The binder covers a largely helical surface of a PIN domain-containing protein from Candidatus Kaiserbacteria, where aromatic and aliphatic side chains lie among charged ones, many of them acidic.

Target: MESSRPEIILDSNVWIALFHEEDSQHDKACKLFDEITEHILVPEYVLIEVASVLKNYKRNAEALAFVRTTLENTVTLLPAGVLAHEAGALFCERNDRLTFIDTALLVLSREYRIITFDKALAKAMASV

Starting nanobody: EVQLVESGGGLVQAGGSLRLSCVASGITIDGHALAWYRQPPGNERDWVATIRYGETRYADSVKGRFTVSRDNAKNTLYLQMNSLEPEDTATYYCWDKWISIWGQGTLVTVSS

The two are predicted to dock like this:
Amino acid sequence: MESSRPEIILDSNVWIALFHEEDSQHDKACKLFDEITEHILVPEYVLIEVASVLKNYKRNAEALAFVRTTLENTVTLLPAGVLAHEAGALFCERNDRLTFIDTALLVLSREYRIITFDKALAKAMASV
Amino acid sequence: EVQLVESGGGLVQAGGSLRLSCVASGITIDGHALAWYRQPPGNERDWVATIRYGETRYADSVKGRFTVSRDNAKNTLYLQMNSLEPEDTATYYCWDKWISIWGQGTLVTVSS
């Protein structure tokens, strides 16, 4: 199949909002998700963070559903290992408040459209 | 090969009902986020309804009239459309949001 379809990455905070009905951004995340027809890519760092955060919120069933779905062989899961070197170098170079995962997404934003509810990350992506 | 095949479209009078089916092959739809979209003649595709883990959502224009559901044993997504209006005339597509594939569409025509 051709790979010319538009591609999109959702930041962890979008996924968390989508799966956590009580999140203040839940309705916004749902409306966004309803309209997405781009091919969704999931970085391994995002998988890890979302699963961990949903468990911390006691959203066990949602965490399991997210993990099971993202690990299906038809879902595009971007590997962490290759990304870690470039994200790590940039993280050590930057002296700001972006997390390692935010920095990894910043690196990915050079190739992929990233959707985030984090204003600091959005600002950093616009400056690149 | 992964495929989604829609069926159940046709010509129906305003006020009538139709049930659309979307049969998946090559994947198991259990746990997937699935959606119905429609494309009215000469217009862009519009979102109609989403079913995902623990939630169903509907566009305002169909809320209360349309119901999305799935039968995991038959690997099938459904759209029950009641109280149909001429503005519901469109080609209806199913979409799997996780693997980003469309079906071929099924035409629904609602006459006044």

Numbering runs sequentially along each chain, not by an antibody scheme, and CDR1 to CDR3 are the nanobody's binding loops. All structures and outcomes here are computed, not measured. Each candidate is made from and compared with the baseline, the best design so far.

## Candidate 1

Q: What does I27T+R57W do?

A: Predicted binding is much weaker, with no reliable pose. In CDR2, tryptophan cannot reproduce Arg57's salt bridges to target Asp27 and Asp34. That is the likelier cause, since CDR1's Ile27 only grazes target Thr74, but the pair cannot settle it.

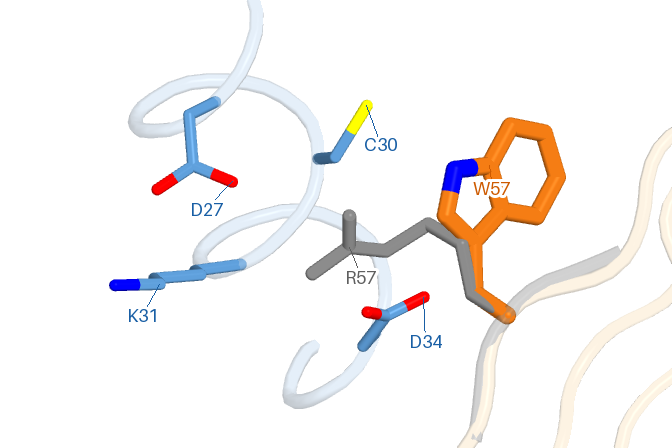
R57W laid onto the baseline pose, with the old side chain gray, the new one orange and target Asp27, Cys30 and Asp34 blue. Throughout, dashed lines are the polar contacts of just the one model drawn; a bond that most other predictions lack is treated as absent in the text.

## Candidate 2

Q: How does D30L+E55V fare?

A: It is computed to be strongly unfavorable, and its placement is uncertain. Both edits make acidic residues hydrophobic. Binder Asp30 only brushes target Glu72, and binder Glu55 scarcely reaches target Leu18, His26 and Cys30, so contacts do not explain the drop.

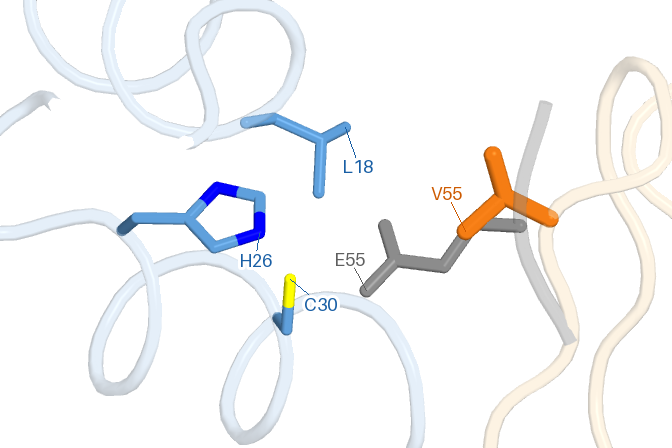
E55V laid onto the baseline pose near target Leu18, His26 and Cys30.

## Candidate 3

Q: What follows from I27Y+R52Y?

A: Predicted binding is weaker. Binder Tyr27 finds no lasting contact. In CDR2, Tyr52 still rests against target Leu18 and Phe33, but trades arginine's hydrogen bond to the Leu18 backbone for bonds to Asp34 and the Cys30 backbone. Binder Arg57 stops packing against Asp34, perhaps because tyrosine crowds it.

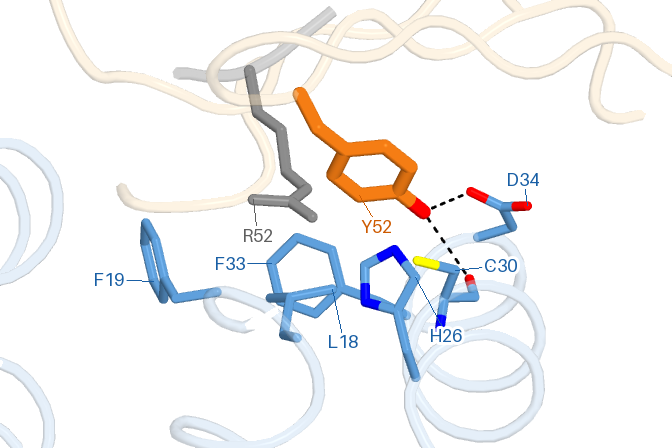
R52Y among target Leu18, Cys30, Phe33 and Asp34.

## Candidate 4

Q: What is the effect of R57K?

A: Predicted binding is far weaker, and no dependable pose emerges. Lysine keeps the positive charge, so bridging target Asp27 and Asp34 probably depends on arginine's reach and its broad, hydrogen-bonding guanidinium group.

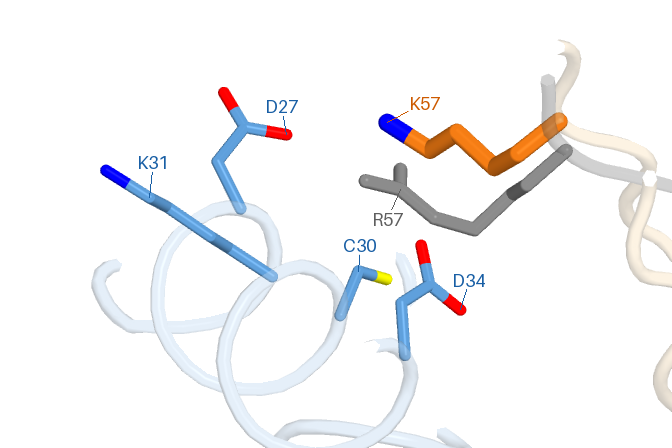
R57K beside target Asp27, Cys30 and Asp34.

## Candidate 5

Q: How does R57N+I101V compare?

A: The pair is computed to be highly unfavorable, leaving the pose unresolved. CDR3's Ile101 hardly meets target Arg5, so suspicion falls on binder Asn57, which is short and cannot form salt bridges.

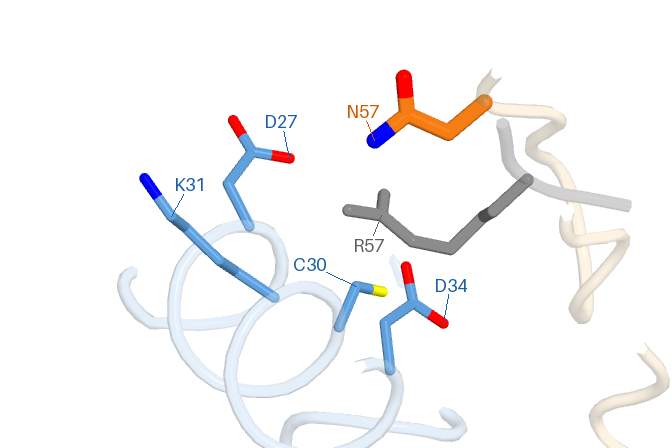
R57N near target Asp27, Cys30 and Asp34.

## Candidate 6

Q: What happens with Y53R+S100D?

A: Predicted binding is much weaker, without a trustworthy pose. In the baseline, CDR2's Tyr53 lies against target Ala61, Glu62 and Ala65, while CDR3's Ser100 hydrogen-bonds to target Arg5 and His39. A new charge could disturb either patch.

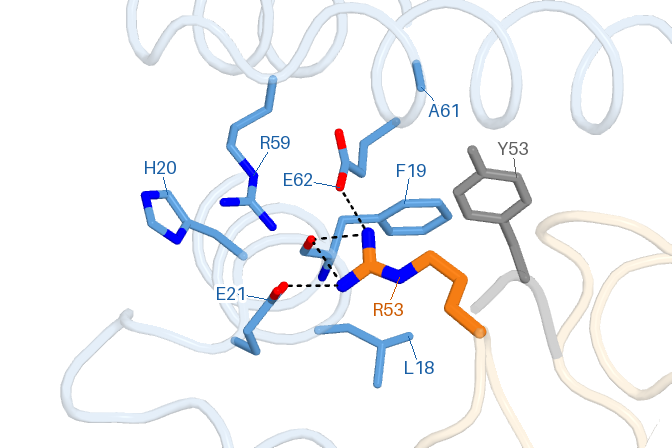
Y53R with target Phe19, Ala61 and Glu62.

## Candidate 7

Q: Where does E55Y+W98T lead?

A: It is computed to be strongly unfavorable, with no clear docking position. Threonine is probably too small to replace CDR3's Trp98 against target Trp15, Phe66, Thr69 and Val75, though the edit at binder position 55 may contribute.

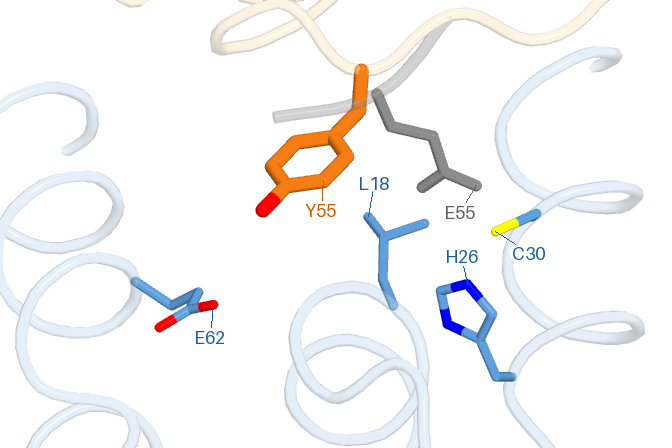
E55Y laid onto the baseline pose near target Leu18, His26 and Glu62.

## Candidate 8

Q: What comes of R52V+E55L?

A: Predicted binding is weaker, and the pose is uncertain. Valine cannot make binder Arg52's hydrogen bond to the target Leu18 backbone, and leucine removes a peripheral charge from CDR2. Their effects cannot be separated.

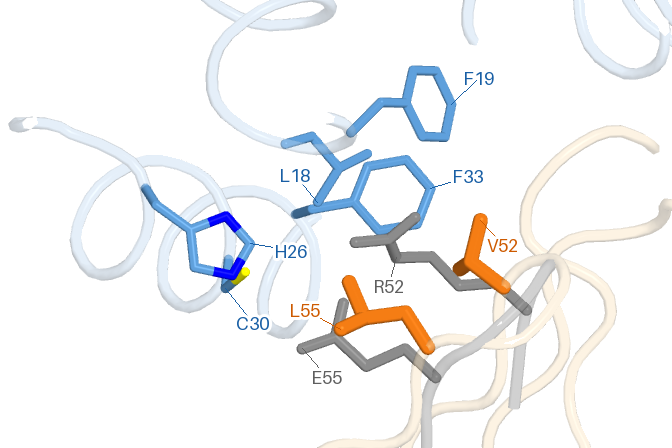
R52V+E55L near target Leu18, His26 and Phe33.

## Candidate 9

Q: What does S100A do?

A: Predicted binding is essentially unchanged, so the baseline stays. Binder Ala100 keeps the backbone hydrogen bond to target Arg5 and the packing against Arg5 and His39. The lost hydrogen bond to His39 seems dispensable, as does binder His32's lost packing against target Glu72.

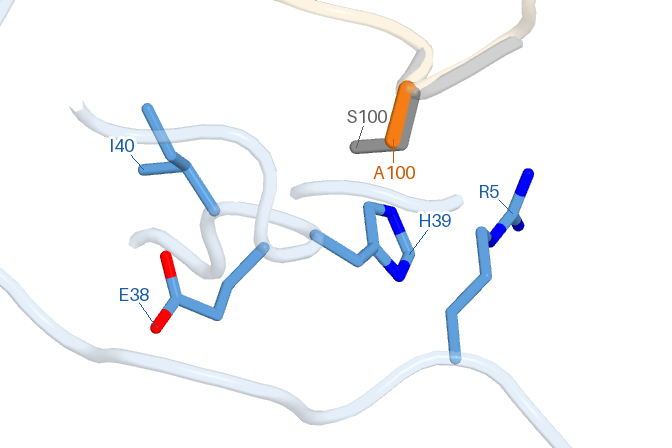
S100A beside target Arg5 and His39.

## Candidate 10

Q: How does R57W fare alone?

A: It is computed to be highly unfavorable, with no reliable pose. This edit therefore suffices for a drop like that of candidate 1. Aromatic bulk apparently cannot substitute for charge pairing with the target's aspartates.

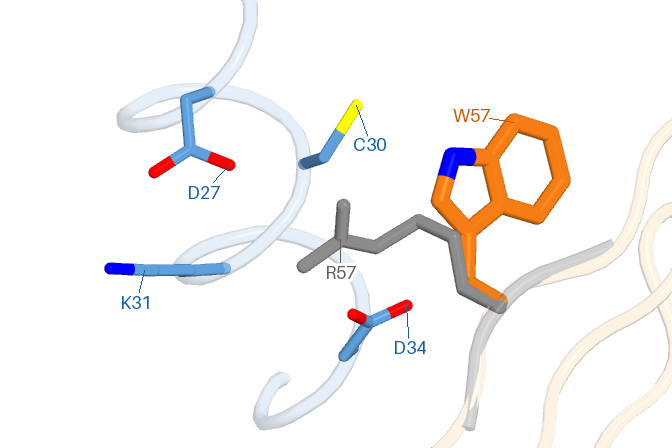
R57W laid onto the baseline pose by target Asp27, Cys30 and Asp34.

## Candidate 11

Q: What is the result of S100R?

A: Predicted binding is far weaker, and the binder has no settled placement. Since alanine is tolerated, losing serine's hydroxyl is an unlikely cause. Arginine may be too large here, or repelled by target Arg5.

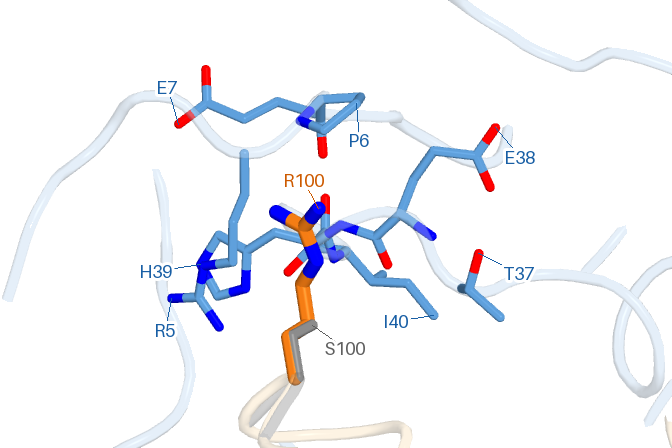
S100R laid onto the baseline pose near target Arg5, Glu38 and His39.

## Candidate 12

Q: What happens with G31D+R52I?

A: Predicted binding is stronger, and both edits enter the baseline. In CDR1, Gly31's backbone hydrogen bond to target Thr69 gives way to Asp31's salt bridge with target Arg68 and packing against Ala65. Binder Ile52 gives up target Leu18 but keeps Phe33 and adds Phe19, suitable partners for a hydrophobic side chain.

Elsewhere, binder His32 loses its packing against target Glu72, and binder Arg57 its bridge to target Asp27. The new contacts seem to outweigh these losses, although neither edit can be credited alone.

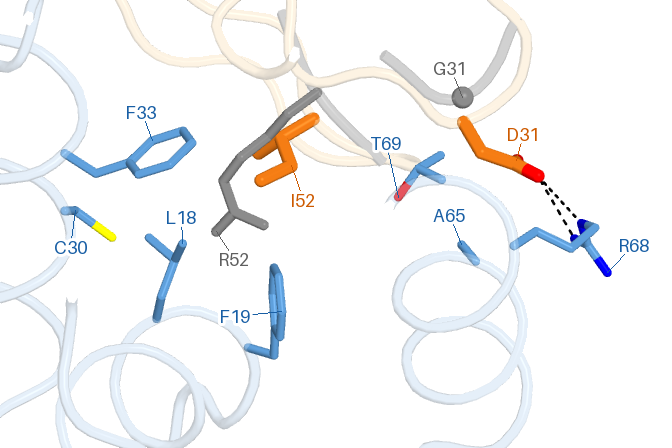
G31D+R52I with target Phe19, Phe33, Ala65 and Arg68.

## Candidate 13

Q: How does I52R+Y53R compare?

A: It is computed to be unfavorable. Binder Arg52 regains target Leu18 and binder Arg53 forms a salt bridge with target Glu62, but the two positions lose their packing against Phe19, Phe33 and Ala65. That hydrophobic cover may matter more than the gains, which include binder Glu55 bonding to target His26 and binder Trp98 meeting target Phe19.

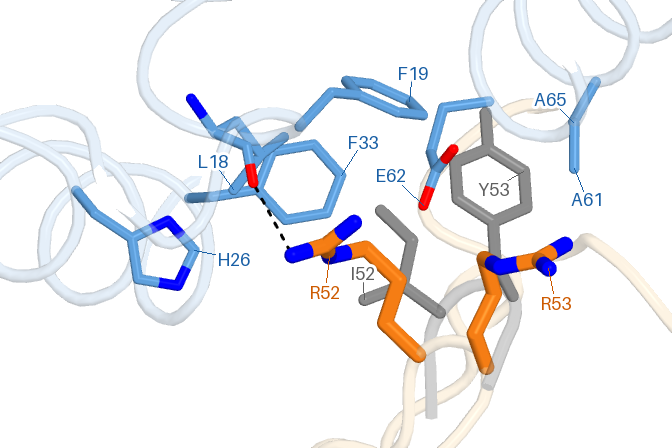
I52R+Y53R among target Leu18, Phe19, Phe33 and Glu62.

## Candidate 14

Q: What follows from E55V+S100K?

A: Predicted binding is much weaker, with no dependable pose. Lysine replaces the small serine beside target His39 with a long cation, echoing S100R. However, E55V also appears in candidate 2, so either edit could be responsible.

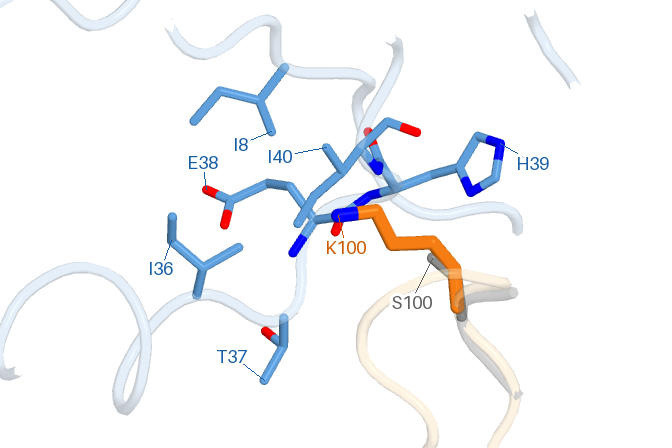
S100K laid onto the baseline pose near target Thr37, Glu38 and His39.

## Candidate 15

Q: What does T50N+I52F do?

A: The pair is computed to be strongly unfavorable. In CDR2, Asn50 keeps threonine's hydrogen bond to target Asp34 and adds packing, while Phe52 reaches target Leu18 as well as Phe19 and Phe33. Binder Glu55 also bonds to target His26. These gains do not explain the drop, though the larger side chains may strain the fit.

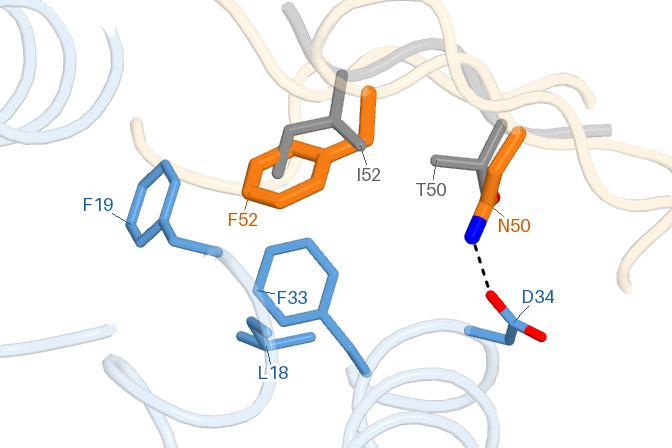
T50N+I52F against target Leu18, Phe19, Phe33 and Asp34.

## Candidate 16

Q: What is the effect of E55K?

A: It is computed to be favorable and joins the baseline. Binder Glu55 only skims the target, whereas Lys55 forms salt bridges with target Glu21 and Glu62. Matching this acidic patch apparently outweighs the like charge of nearby target Arg59. Binder Tyr53 also gains a hydrogen bond to the target Phe66 backbone.

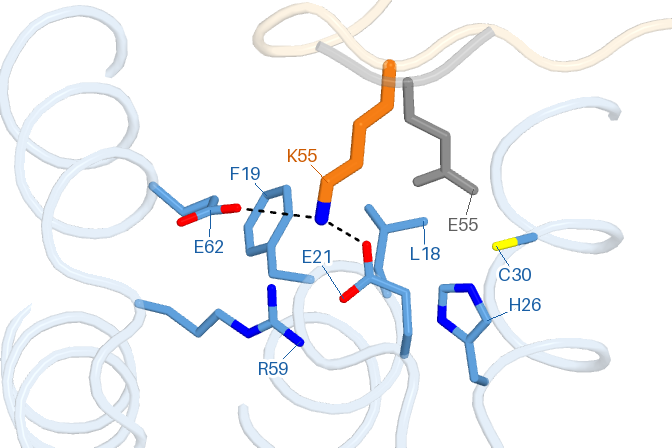
E55K with target Glu21, Arg59 and Glu62.

## Candidate 17

Q: How does K55L fare?

A: Predicted binding is far weaker. Leucine loses both salt bridges and merely brushes target His26 and Cys30. New packing, by binder His32 against target Thr69 and binder Trp98 against target Phe66, does not appear to compensate.

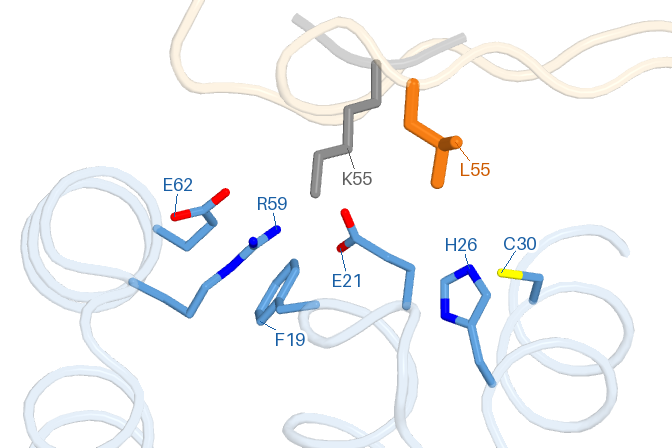
K55L near target Glu21, His26, Cys30 and Glu62.

## Candidate 18

Q: What comes of K55Y?

A: The edit is computed to be highly unfavorable. Tyrosine rests against target Glu21 and His26 but forms no salt bridges, suggesting that charge matters more than packing here. Binder Tyr53 also loses target Phe19 and Phe66 while gaining Ala61, and binder Trp98 picks up Phe66.

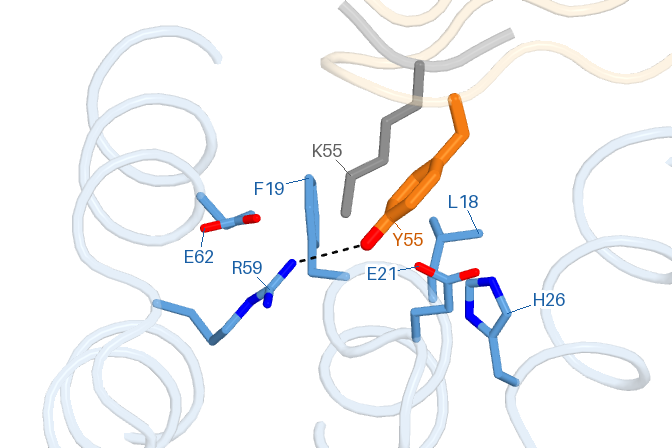
K55Y beside target Glu21, His26 and Glu62.

## Candidate 19

Q: What happens with K97R?

A: Predicted binding is weaker. CDR3's Lys97 hydrogen-bonds to the backbone of target Phe33, Asp34 and Ile36, where a helix ends. Arginine retains the Phe33 and Ile36 contacts but loses the bond to Asp34. Lysine's compact tip probably fits these carbonyls better.

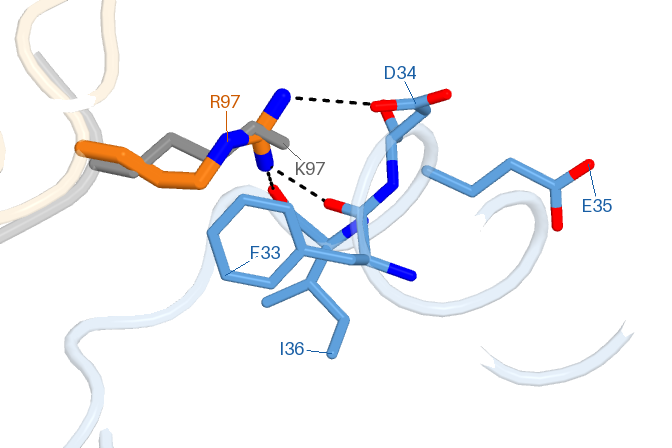
K97R by target Phe33, Asp34 and Ile36.

## What the target wants

The best design is candidate 16, carrying G31D+R52I+E55K. Its predicted binding is much stronger than the starting design's, and its modelled interface is moderately confident.

Final nanobody: EVQLVESGGGLVQAGGSLRLSCVASGITIDDHALAWYRQPPGNERDWVATIIYGKTRYADSVKGRFTVSRDNAKNTLYLQMNSLEPEDTATYYCWDKWISIWGQGTLVTVSS

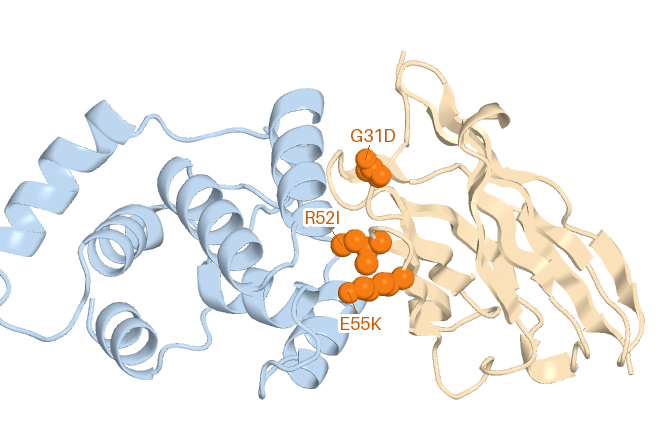
The final complex, with the target pale blue, the binder pale orange and the G31D+R52I+E55K side chains as orange spheres.

The predictions favor specific positive side chains on the binder: Lys55 for target Glu21 and Glu62, Arg57 for target Asp34, and Lys97 for the backbone at the helix end. Single edits support each. Binder Asp31, facing target Arg68, and the hydrophobic Ile52, against target Phe19 and Phe33, are supported as a pair. Binder position 100 suits a small residue, serine or alanine.

The binder's aromatic Tyr53 and Trp98 seem worth keeping, though neither is edited alone. Its Tyr37, Trp47, Trp95 and Trp102 cover target Asp34 and Thr37 but remain untested.

The predictions argue against neutral residues at binder positions 55 and 57, a long cation at 100, and enlarging 50 and 52 together. They also disfavor exchanging arginine and lysine at 57 or 97, where shape appears to matter alongside charge.